# Fitting an antibody Fv to a GyrI-like protein

The site on this target poses a problem of mixed chemistry. A helix, a β-strand and nearby loops place greasy side chains beside acidic and basic ones, so a binder must cover nonpolar surface while accommodating the charges around it. The target is a GyrI-like small molecule binding domain-containing protein from Comamonadaceae, and the sequence may represent one domain of it.

Target: MGRPPAKSVPMACLTIGHYDYLMPAAKAIKVAELMQDAFNCTRSFGDHDYVYEVQPEQPRVSFSLVRPNQVRMPDAEPTRQPAKPRLLK

Starting Fv: VH: EVQLVESGGGVVQPGRSLRLSCAASGFTFSDYGIHWVRQAPGKGLEWVAVIMYDEDNKYYADSVKGRFTISRDNSKSTLYLQMNNLRAEDTAVYYCARLGYPDSFTLSELSRYSAYWGQGTLVTVSS VL: QSVLTQPPSVSAAPGQKVTISCSGSSSIFDSAGISWYQQLPGTAPKLLIYDNNKRASGIPDRFSGSKSGTSATLGITGLQTGDEADYYCGTFDYDNMSAVFGGGTKLTVL

In silico complex, binder last:
């Protein structure tokens, strides 16, 4: 007998601004809670340093549970060349 | 006003089936996940099942998996619990409840999480 | 499944203050806000506190809630004999997609 399949983790779509992120529901809720303390800002270069201008609009954050059958994974055989190494900070 | 009214409780023999209903009014039923919670005589609250606003999204307590089926009919604003192969330990008052954790939201809506309970319906599985 | 722990009973005299604790694992306490329910004898539970510290509509301000770390507290001041009830904490566990309740606390007003 092989091992039983691992229990699937409930997933959610977390939207921040105009981007959607698929992640575990428990983590998505935690990120949404943390975003309550966030400000929208724009970054510009001032005299010698960056300036972060706080905007009046609150961050747009939304959460939606997703079913496993709503998730489509990419093909197992990628169609792109291996990525060149990139510098990480 | 938000109302949840359970029905269908009664006395049944072990191994038999019973179907509970919960009629909802006073809110947009199709927007909310709805729960079944039970309470055995003299005991605490025990969560049984939830069905999300997406009716394919269902979850069950381990004690009832494979025996109970939660479902909903949004056109009738009605929640159901089909209880098969009933056991003595299933004897309880069964509540339907909206517990205030919607399946989707925007951040500005987090403060709208309130909870409402029905009056309960008694299921007795004869010992 | 994860369990929320409450003392089985507490008591205090009319007019005094009582607190009821609720504790659990960090995964449960970091999942969703803590709610508190009052269950008077022979009745359904009624929401008192949601999202850790917000009072439900119609609940007097002598009921309060707080949460710190893996512990939550329901506070009741100006105790009245009508406050004798069972009190439950609860939350939603997004890891298991289930509601979770404490074992309940019986409040006696002496």
């Amino acid at each position: 007998m092989g091992r039983p399949p691992a229990k699937s983790v409930p997933m959610a779509c977390l939207t921040i601004g105009h981007y959607d992120y698929l992640m575990p529901a428990a983590k998505a809720i935690k990120v949404a809670e943390l975003m309550q303390d966030a400000f929208n800002c724009t970054r510009s270069f001032g005299d010698h340093d960056y300036v972060y201008e706080v905007q009046p609009e609150q961050p747009r954050v939304s959460f939606s549970l997703v079913r496993p059958n709503q998730v489509r994974m990419p093909d197992a055989e990628p169609t792109r060349q291996p990525a060149k190494p990139r510098l990480l900070k | 006003e938000v109302q949840l009214v359970e029905s269908g409780g009664g006395v049944v023999q072990p191994g038999r089936s019973l179907r509970l209903s919960c009629a909802a009014s006073g809110f947009t039923f199709s927007d909310y996940g709805i729960h079944w919670v039970r309470q055995a005589p003299g005991k605490g609250l025990e969560w049984v099942a939830v069905i999300m606003y997406d009716e394919d999204n269902k979850y069950y307590a381990d004690s009832v998996k494979g025996r109970f089926t939660i479902s909903r009919d949004n056109s009738k604003s009605t929640l159901y619990l089909q209880m098969n192969n009933l056991r003595a330990e299933d004897t309880a008052v069964y509540y339907c409840a909206r517990l205030g954790y919607p399946d989707s939201f925007t951040l500005s809506e987090l403060s709208r999480y309130s909870a409402y309970w029905g009056q309960g319906t008694l299921v007795t599985v004869s010992s | 499944q994860s369990v929320l722990t409450q003392p089985p009973s507490v008591s205090a005299a009319p007019g005094q203050k009582v607190t009821i604790s609720c504790s659990g694992s960090s995964s449960i306490f970091d999942s969703a806000g803590i709610s508190w329910y009052q269950q008077l004898p022979g009745t359904a539970p009624k929401l008192l506190i949601y999202d850790n510290n917000k009072r439900a509509s119609g609940i007097p301000d002598r009921f309060s809630g707080s949460k710190s770390g893996t512990s939550a507290t329901l506070g009741i001041t100006g105790l009245q004999t009508g406050d004798e009830a069972d009190y439950y904490c609860g939350t939603f566990d997004y890891d298991n997609m289930s509601a979770v309740f404490g074992g309940g606390t019986k409040l006696t007003v002496l």

All structures and changes in binding come from computation, not from laboratory measurement. Binder residues are marked HC (heavy chain) or LC (light chain) and numbered sequentially along each chain; unmarked residues belong to the target. Each mutant is built on, and compared with, the incumbent, the best design so far.

## 1. Swaps in CDR-H2, H3 and L3

The mutant combines HC M52->D, HC L107->V, LC D95->L and LC N96->D. The starting design has no reliable placement on the target, so the old residues have no assignable contacts. With these swaps in place, the binder is predicted to underperform the incumbent. Its placement is also unresolved, leaving no structural explanation.

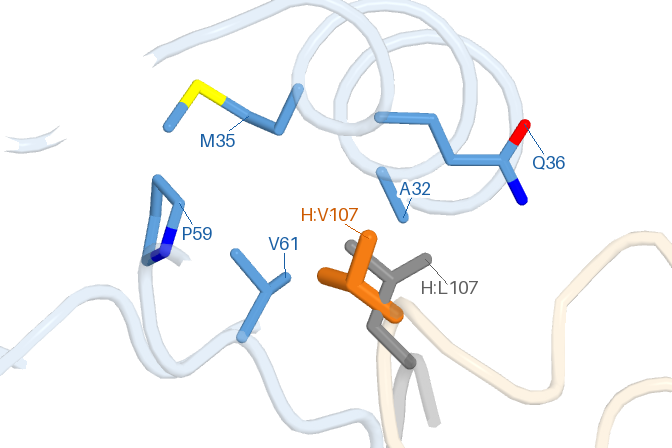
HC L107->V beside target A32, M35, Q36, P59 and V61, with the old side chain gray, the new one orange and target residues blue. In every panel, a dashed line is a polar contact in that particular model; the text follows the consensus of the predictions, so the two can differ.

## 2. Swaps in CDR-H3 and L3

HC T106->I, HC L107->R, LC Y94->R and LC D95->S replace residues whose partners are likewise unknown. Predicted binding worsens. The set adds considerable positive charge and removes a leucine and an aromatic ring, but without a dependable pose no single change can be blamed.

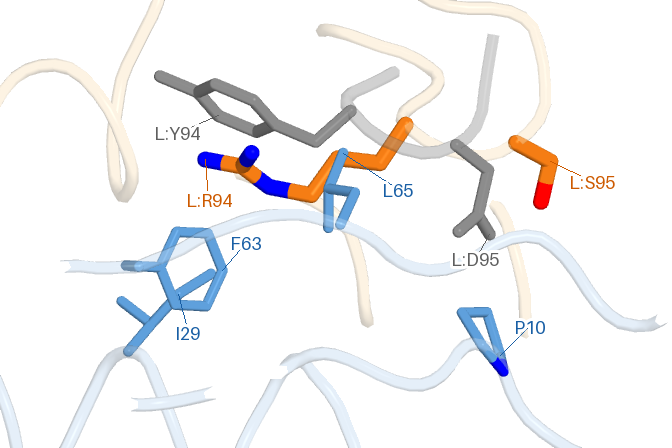
LC Y94->R and LC D95->S with target P10, I29, F63 and L65, the old binder superimposed on the new pose.

## 3. Swaps in CDR-H3, L1 and L3

HC L110->T, LC S31->Y and LC Y94->Q are made together, again at positions without defined contacts. Against the target, they make for a worse binder in the prediction. Trading leucine and tyrosine for smaller polar groups may cost packing surface, though the pose remains too uncertain to tell.

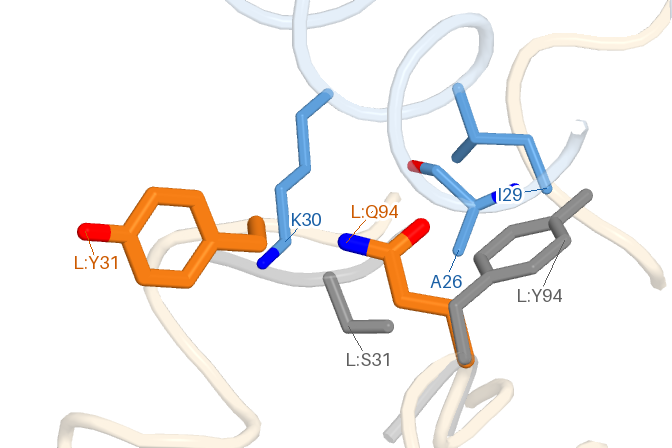
LC Y94->Q and LC S31->Y with target A26, I29 and K30, the old binder superimposed on the new pose.

## 4. A swap in CDR-L3

LC Y94->H acts alone, on a tyrosine with no established partner. The predicted change in binding is a decrease. No credible pose emerges, but the isolated swap suggests that a smaller, more polar ring is a poor substitute here.

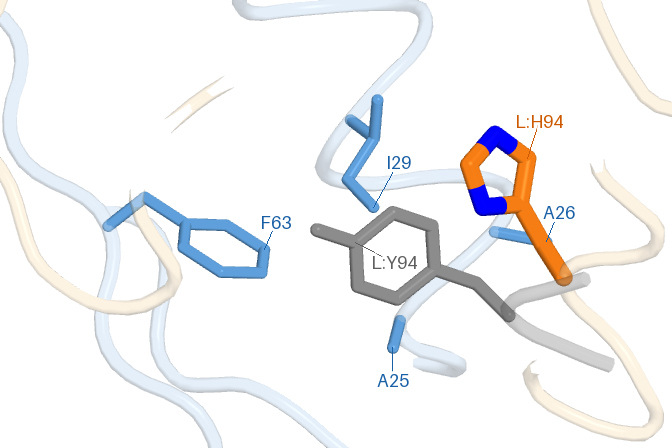
LC Y94->H with target A25, A26, I29 and F63.

## 5. Swaps in CDR-H1 and H3

HC I34->M, HC D103->K and HC S104->N include a charge reversal in CDR-H3; none of the old residues has known contacts. When they are applied, contact with the target is expected to weaken. The complex stays ill-defined, and the cause is unclear.

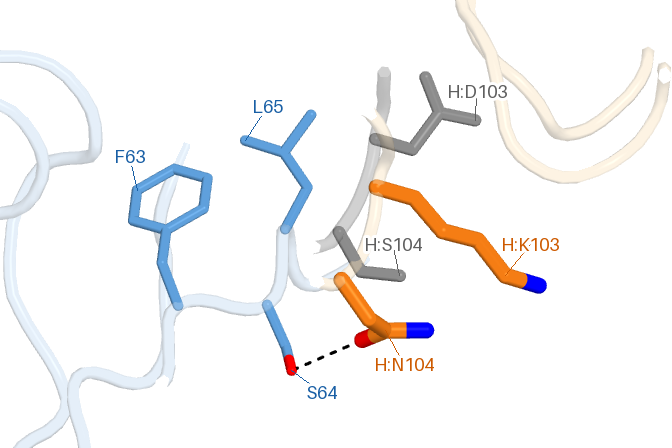
HC S104->N and HC D103->K with target F63, S64 and L65.

## 6. A swap in CDR-L1

LC A32->P replaces an alanine that has no assignable partner. This mutant is predicted to bind more tightly, and it becomes the incumbent. A defined pose now appears, in which LC P32 only grazes E33. So slight a contact hardly explains the gain; more plausibly, the proline ring restricts the backbone and holds CDR-L1 in a shape suited to the helix.

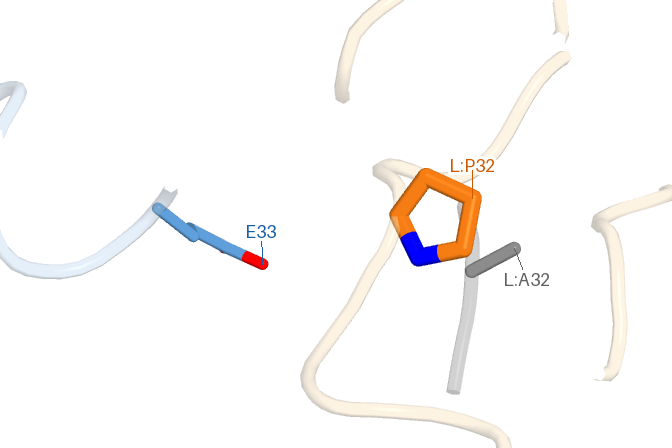
LC A32->P with target E33.

## 7. Swaps in CDR-H2, H3, L1 and L3

The swaps are HC N57->E, HC L107->I, LC S31->H and LC Y94->V. In the incumbent, HC N57 brushes R67 and LC S31 rests on I29. HC L107 packs against M35, Q36 and V61 and hydrogen-bonds to V61 backbone to backbone, while LC Y94 covers A25, A26, I29, F63 and L65.

With these swaps in place, the binder is predicted to fall far below the incumbent. The defined pose is lost. Valine probably cannot span the tyrosine's nonpolar patch, and isoleucine's branch near the backbone may fit poorly, but their effects cannot be separated from those of the other swaps.

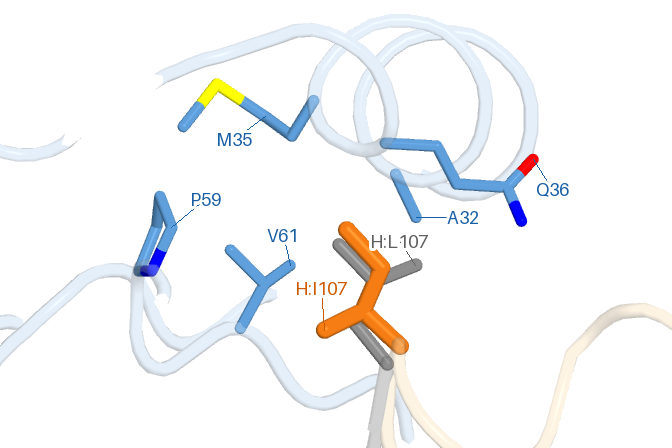
HC L107->I with target A32, M35, Q36, P59 and V61.

## 8. Swaps in CDR-H3 and L3

This mutant carries HC D103->A, HC S111->K, LC D95->N and LC N96->W. HC D103 forms a backbone hydrogen bond with L65, and LC D95 lightly touches P10 and A26; the other two have no persistent partner. Predicted binding improves, and all four swaps are carried forward.

HC A103 keeps the backbone bond, LC N95 keeps the light contacts, HC K111 just reaches Q58, and LC W96 makes no lasting contact. Elsewhere, HC Y53 gains packing on L65 and R67 and HC L110 on Q36, while HC D54 stops packing on R67. Removing carboxylates near nonpolar surface may lower the cost of shedding water, though the credit belongs to the set.

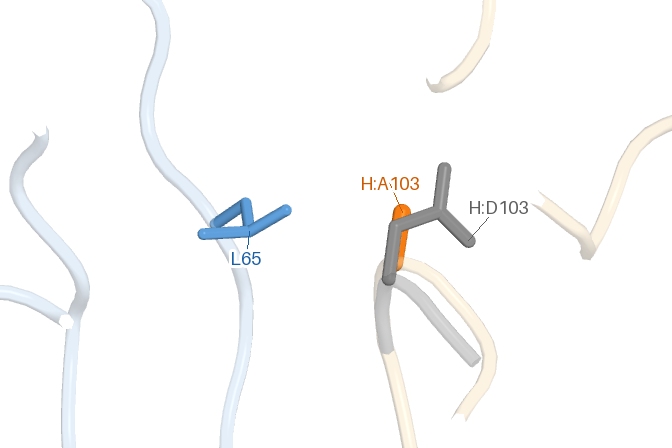
HC D103->A with target L65.

## 9. A swap in CDR-L2

LC D51->N neutralizes an aspartate that lies close to the like charge of E33. Against the target, it makes for an essentially unchanged binder in the prediction, and the incumbent stays. LC N51 packs on E33, HC Y101 gains packing and a hydrogen bond there, and HC L107 reaches P59. These favorable-looking contacts do not explain the flat result.

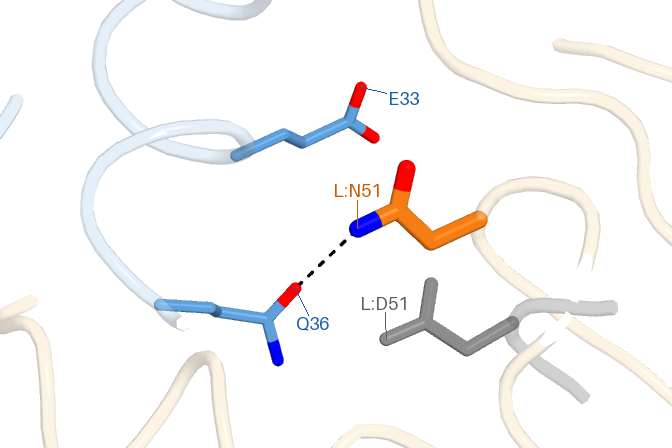
LC D51->N with target E33 and Q36.

## 10. A swap in CDR-H2

HC N57->D adds a charge at a position with no consistent target contact in the incumbent. The computed effect on binding is a decrease. The aspartate finds no partner either, but HC Y53 loses its packing on L65 and R67 as HC D54 regains packing on R67. An extra acid may rearrange this already acidic loop at the tyrosine's expense.

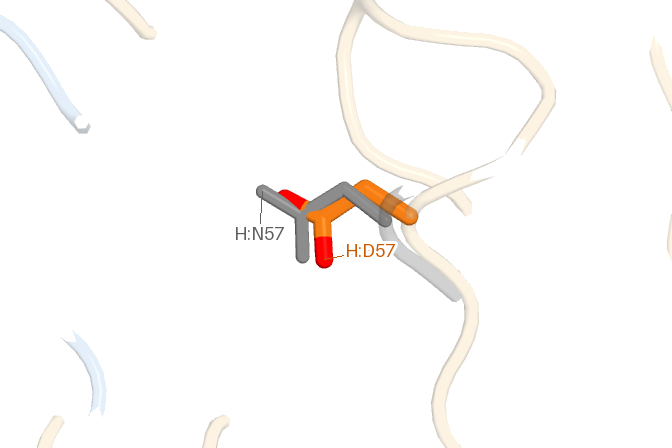
HC N57->D, with no target residue near enough to be drawn.

## 11. Swaps across the light chain

LC P32->V, LC G33->N, LC N52->Y and LC N95->P are combined. LC P32 now packs on I29, LC G33 skims E33, LC N52 has no stable contact, and LC N95 brushes P10 and A26. When these swaps are applied, binding is predicted to weaken.

The pose shifts. LC N33 hydrogen-bonds to E33, but the other new residues hold no contact. Also lost are the HC D54 salt bridge with R67, HC F105 packing on I29 and LC Y94 packing on F63. Removing the CDR-L1 proline may contribute, consistent with mutant 6.

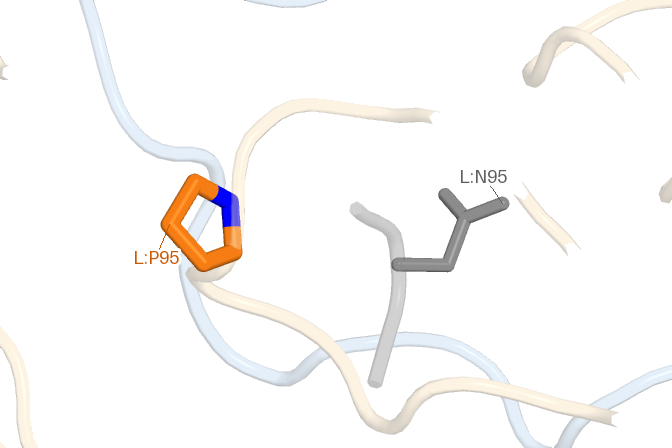
LC N95->P, with the old binder superimposed on the new pose and no target residue near enough to be drawn.

## 12. A swap in CDR-L1

LC S31->V replaces a serine that sits at the fringe of E33. The mutant is predicted to bind more loosely. Valine packs on I29, K30 and E33, so added contact does not ensure a gain. It may crowd the helix or shield charged groups from water; the bulkier tyrosine and histidine tried here also belong to losing mutants.

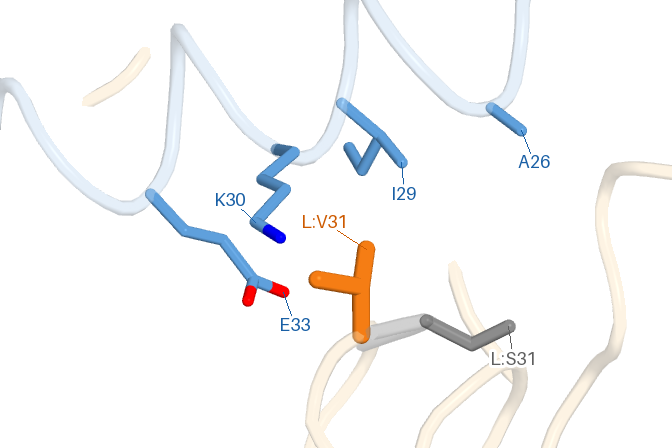
LC S31->V with target A26, I29, K30 and E33.

## 13. Swaps in CDR-H2, L2 and L3

HC E55->G, LC D51->N and LC F92->V are made together. Only LC D51 has a steady neighbor on the target, the similarly charged E33. With these swaps in place, the binder is predicted to outperform the incumbent, and all three are retained.

In a shifted pose, LC N51 packs on E33 and hydrogen-bonds to its backbone, and HC Y101 packs on and hydrogen-bonds to E33. HC F105 moves from I29 to A32, while R67 loses HC Y53 packing and the HC D54 salt bridge. Since the asparagine alone changes little in mutant 9, one or both companion swaps probably help indirectly, although neither contacts the target.

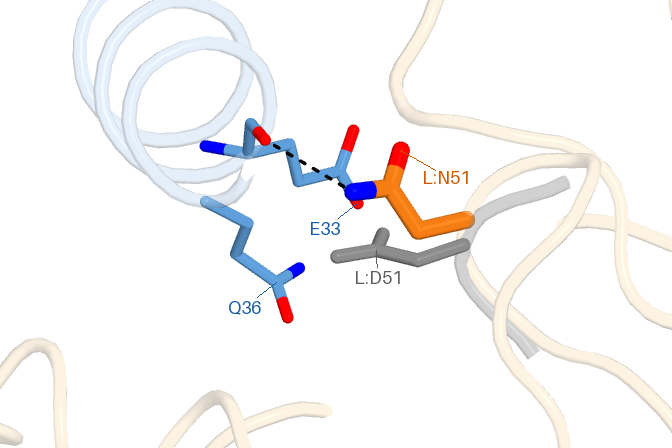
LC D51->N with target E33 and Q36, the old binder superimposed on the new pose.

## 14. A swap in CDR-L2

LC N51->D restores the acid in place of the amide that packs on E33 and bonds to its backbone. Predicted binding worsens sharply. Like charges face each other again, and HC K111 loses its contacts with Q36 and Q58. A new HC S104 hydrogen bond to S64 and packing by HC F105 on I29 and LC S31 on K30 do not compensate. The neutral amide evidently matters in this background, likely because it can donate a hydrogen bond and avoids repulsion.

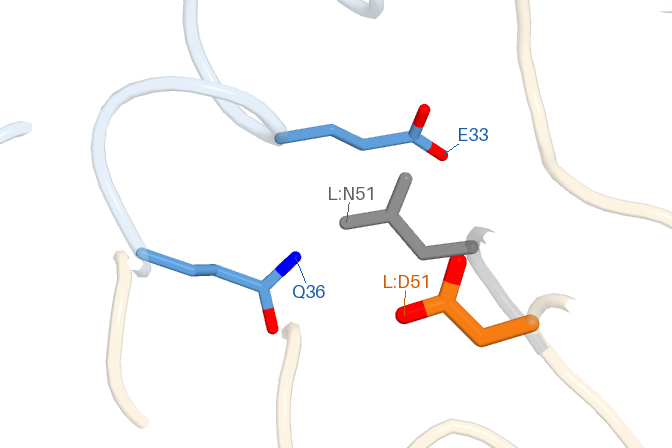
LC N51->D with target E33 and Q36.

## 15. Swaps in CDR-H3 and L3

The swaps are HC A103->S, HC T106->Y, HC L107->Y and LC V100->L. HC A103 bonds to the L65 backbone, HC T106 grazes V61 and S62, and LC V100 has no steady partner. HC L107 packs on M35, Q36, P59 and V61 and bonds to the V61 backbone. Against the target, the set makes for a far worse binder in the prediction.

Both backbone bonds survive, and LC L100 remains out of contact. HC Y106 packs on S62. HC Y107 hydrogen-bonds to the M35 and Q36 backbones and packs on Q36, Q58, P59 and V61. HC F105 gains I29 and LC Y94 gains A25, but HC K111 loses Q58 and LC N51 loses its bond to E33. The larger ring at HC position 107 may displace these partners, though no swap is isolated.

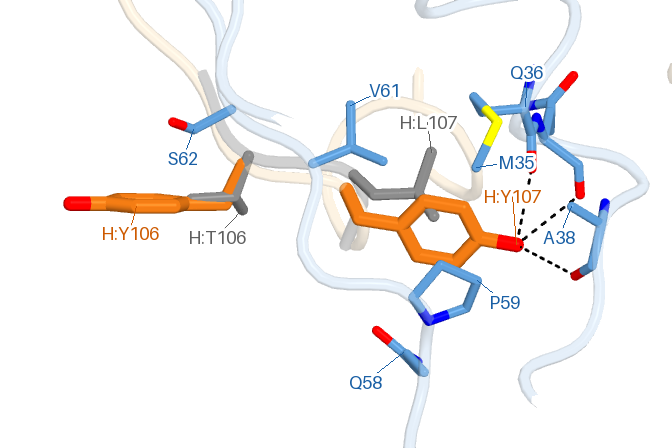
HC L107->Y and HC T106->Y with target M35, Q36, A38, Q58, P59, V61 and S62.

## What the predictions favor

The best design is mutant 13, which accumulates HC E55->G, HC D103->A, HC S111->K, LC A32->P, LC D51->N, LC F92->V, LC D95->N and LC N96->W. It is predicted to bind far better than the start, with moderate confidence in the modelled interface.

Final Fv: VH: EVQLVESGGGVVQPGRSLRLSCAASGFTFSDYGIHWVRQAPGKGLEWVAVIMYDGDNKYYADSVKGRFTISRDNSKSTLYLQMNNLRAEDTAVYYCARLGYPASFTLSELKRYSAYWGQGTLVTVSS VL: QSVLTQPPSVSAAPGQKVTISCSGSSSIFDSPGISWYQQLPGTAPKLLIYNNNKRASGIPDRFSGSKSGTSATLGITGLQTGDEADYYCGTVDYNWMSAVFGGGTKLTVL

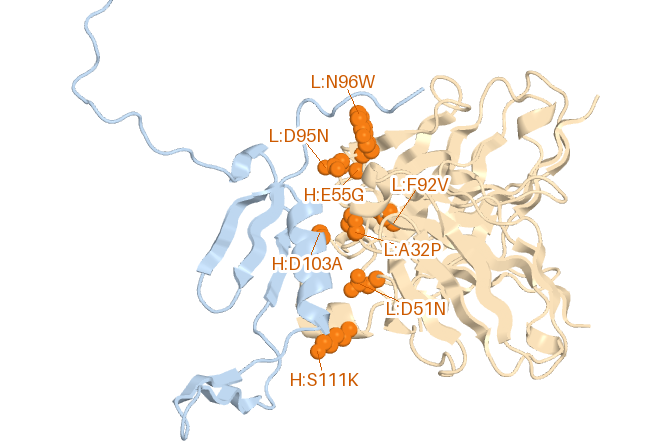
The final complex, with the target pale blue, the binder pale orange and side chains that differ from the start as orange spheres.

The predictions favor a CDR-H3 that pairs with the target strand, through backbone bonds from HC A103, HC F105 and HC L107 to L65, F63 and V61. Nonpolar side chains cover the adjoining surface: HC F105 on A32 and F63, HC L107 between M35 and V61, HC L110 on A32 and Q36, and HC Y53 on L65. In the light chain, the models favor proline at LC position 32 and tyrosine at LC position 94, both against I29.

Around E33, they favor neutral hydrogen-bonding partners, namely LC N51, HC Y101 and the LC G33 backbone. Lysines suit the polar rim, where LC K54 pairs with D37 and HC K111 bonds to Q58, while LC W96 lies against R3, P4 and P5.

The predictions disfavor an acid at LC position 51 in the final pose, an added acid at HC position 57, and extra bulk at LC position 31. Every mutant replacing LC Y94 or HC L107 also fares worse, although the leucine is never changed alone.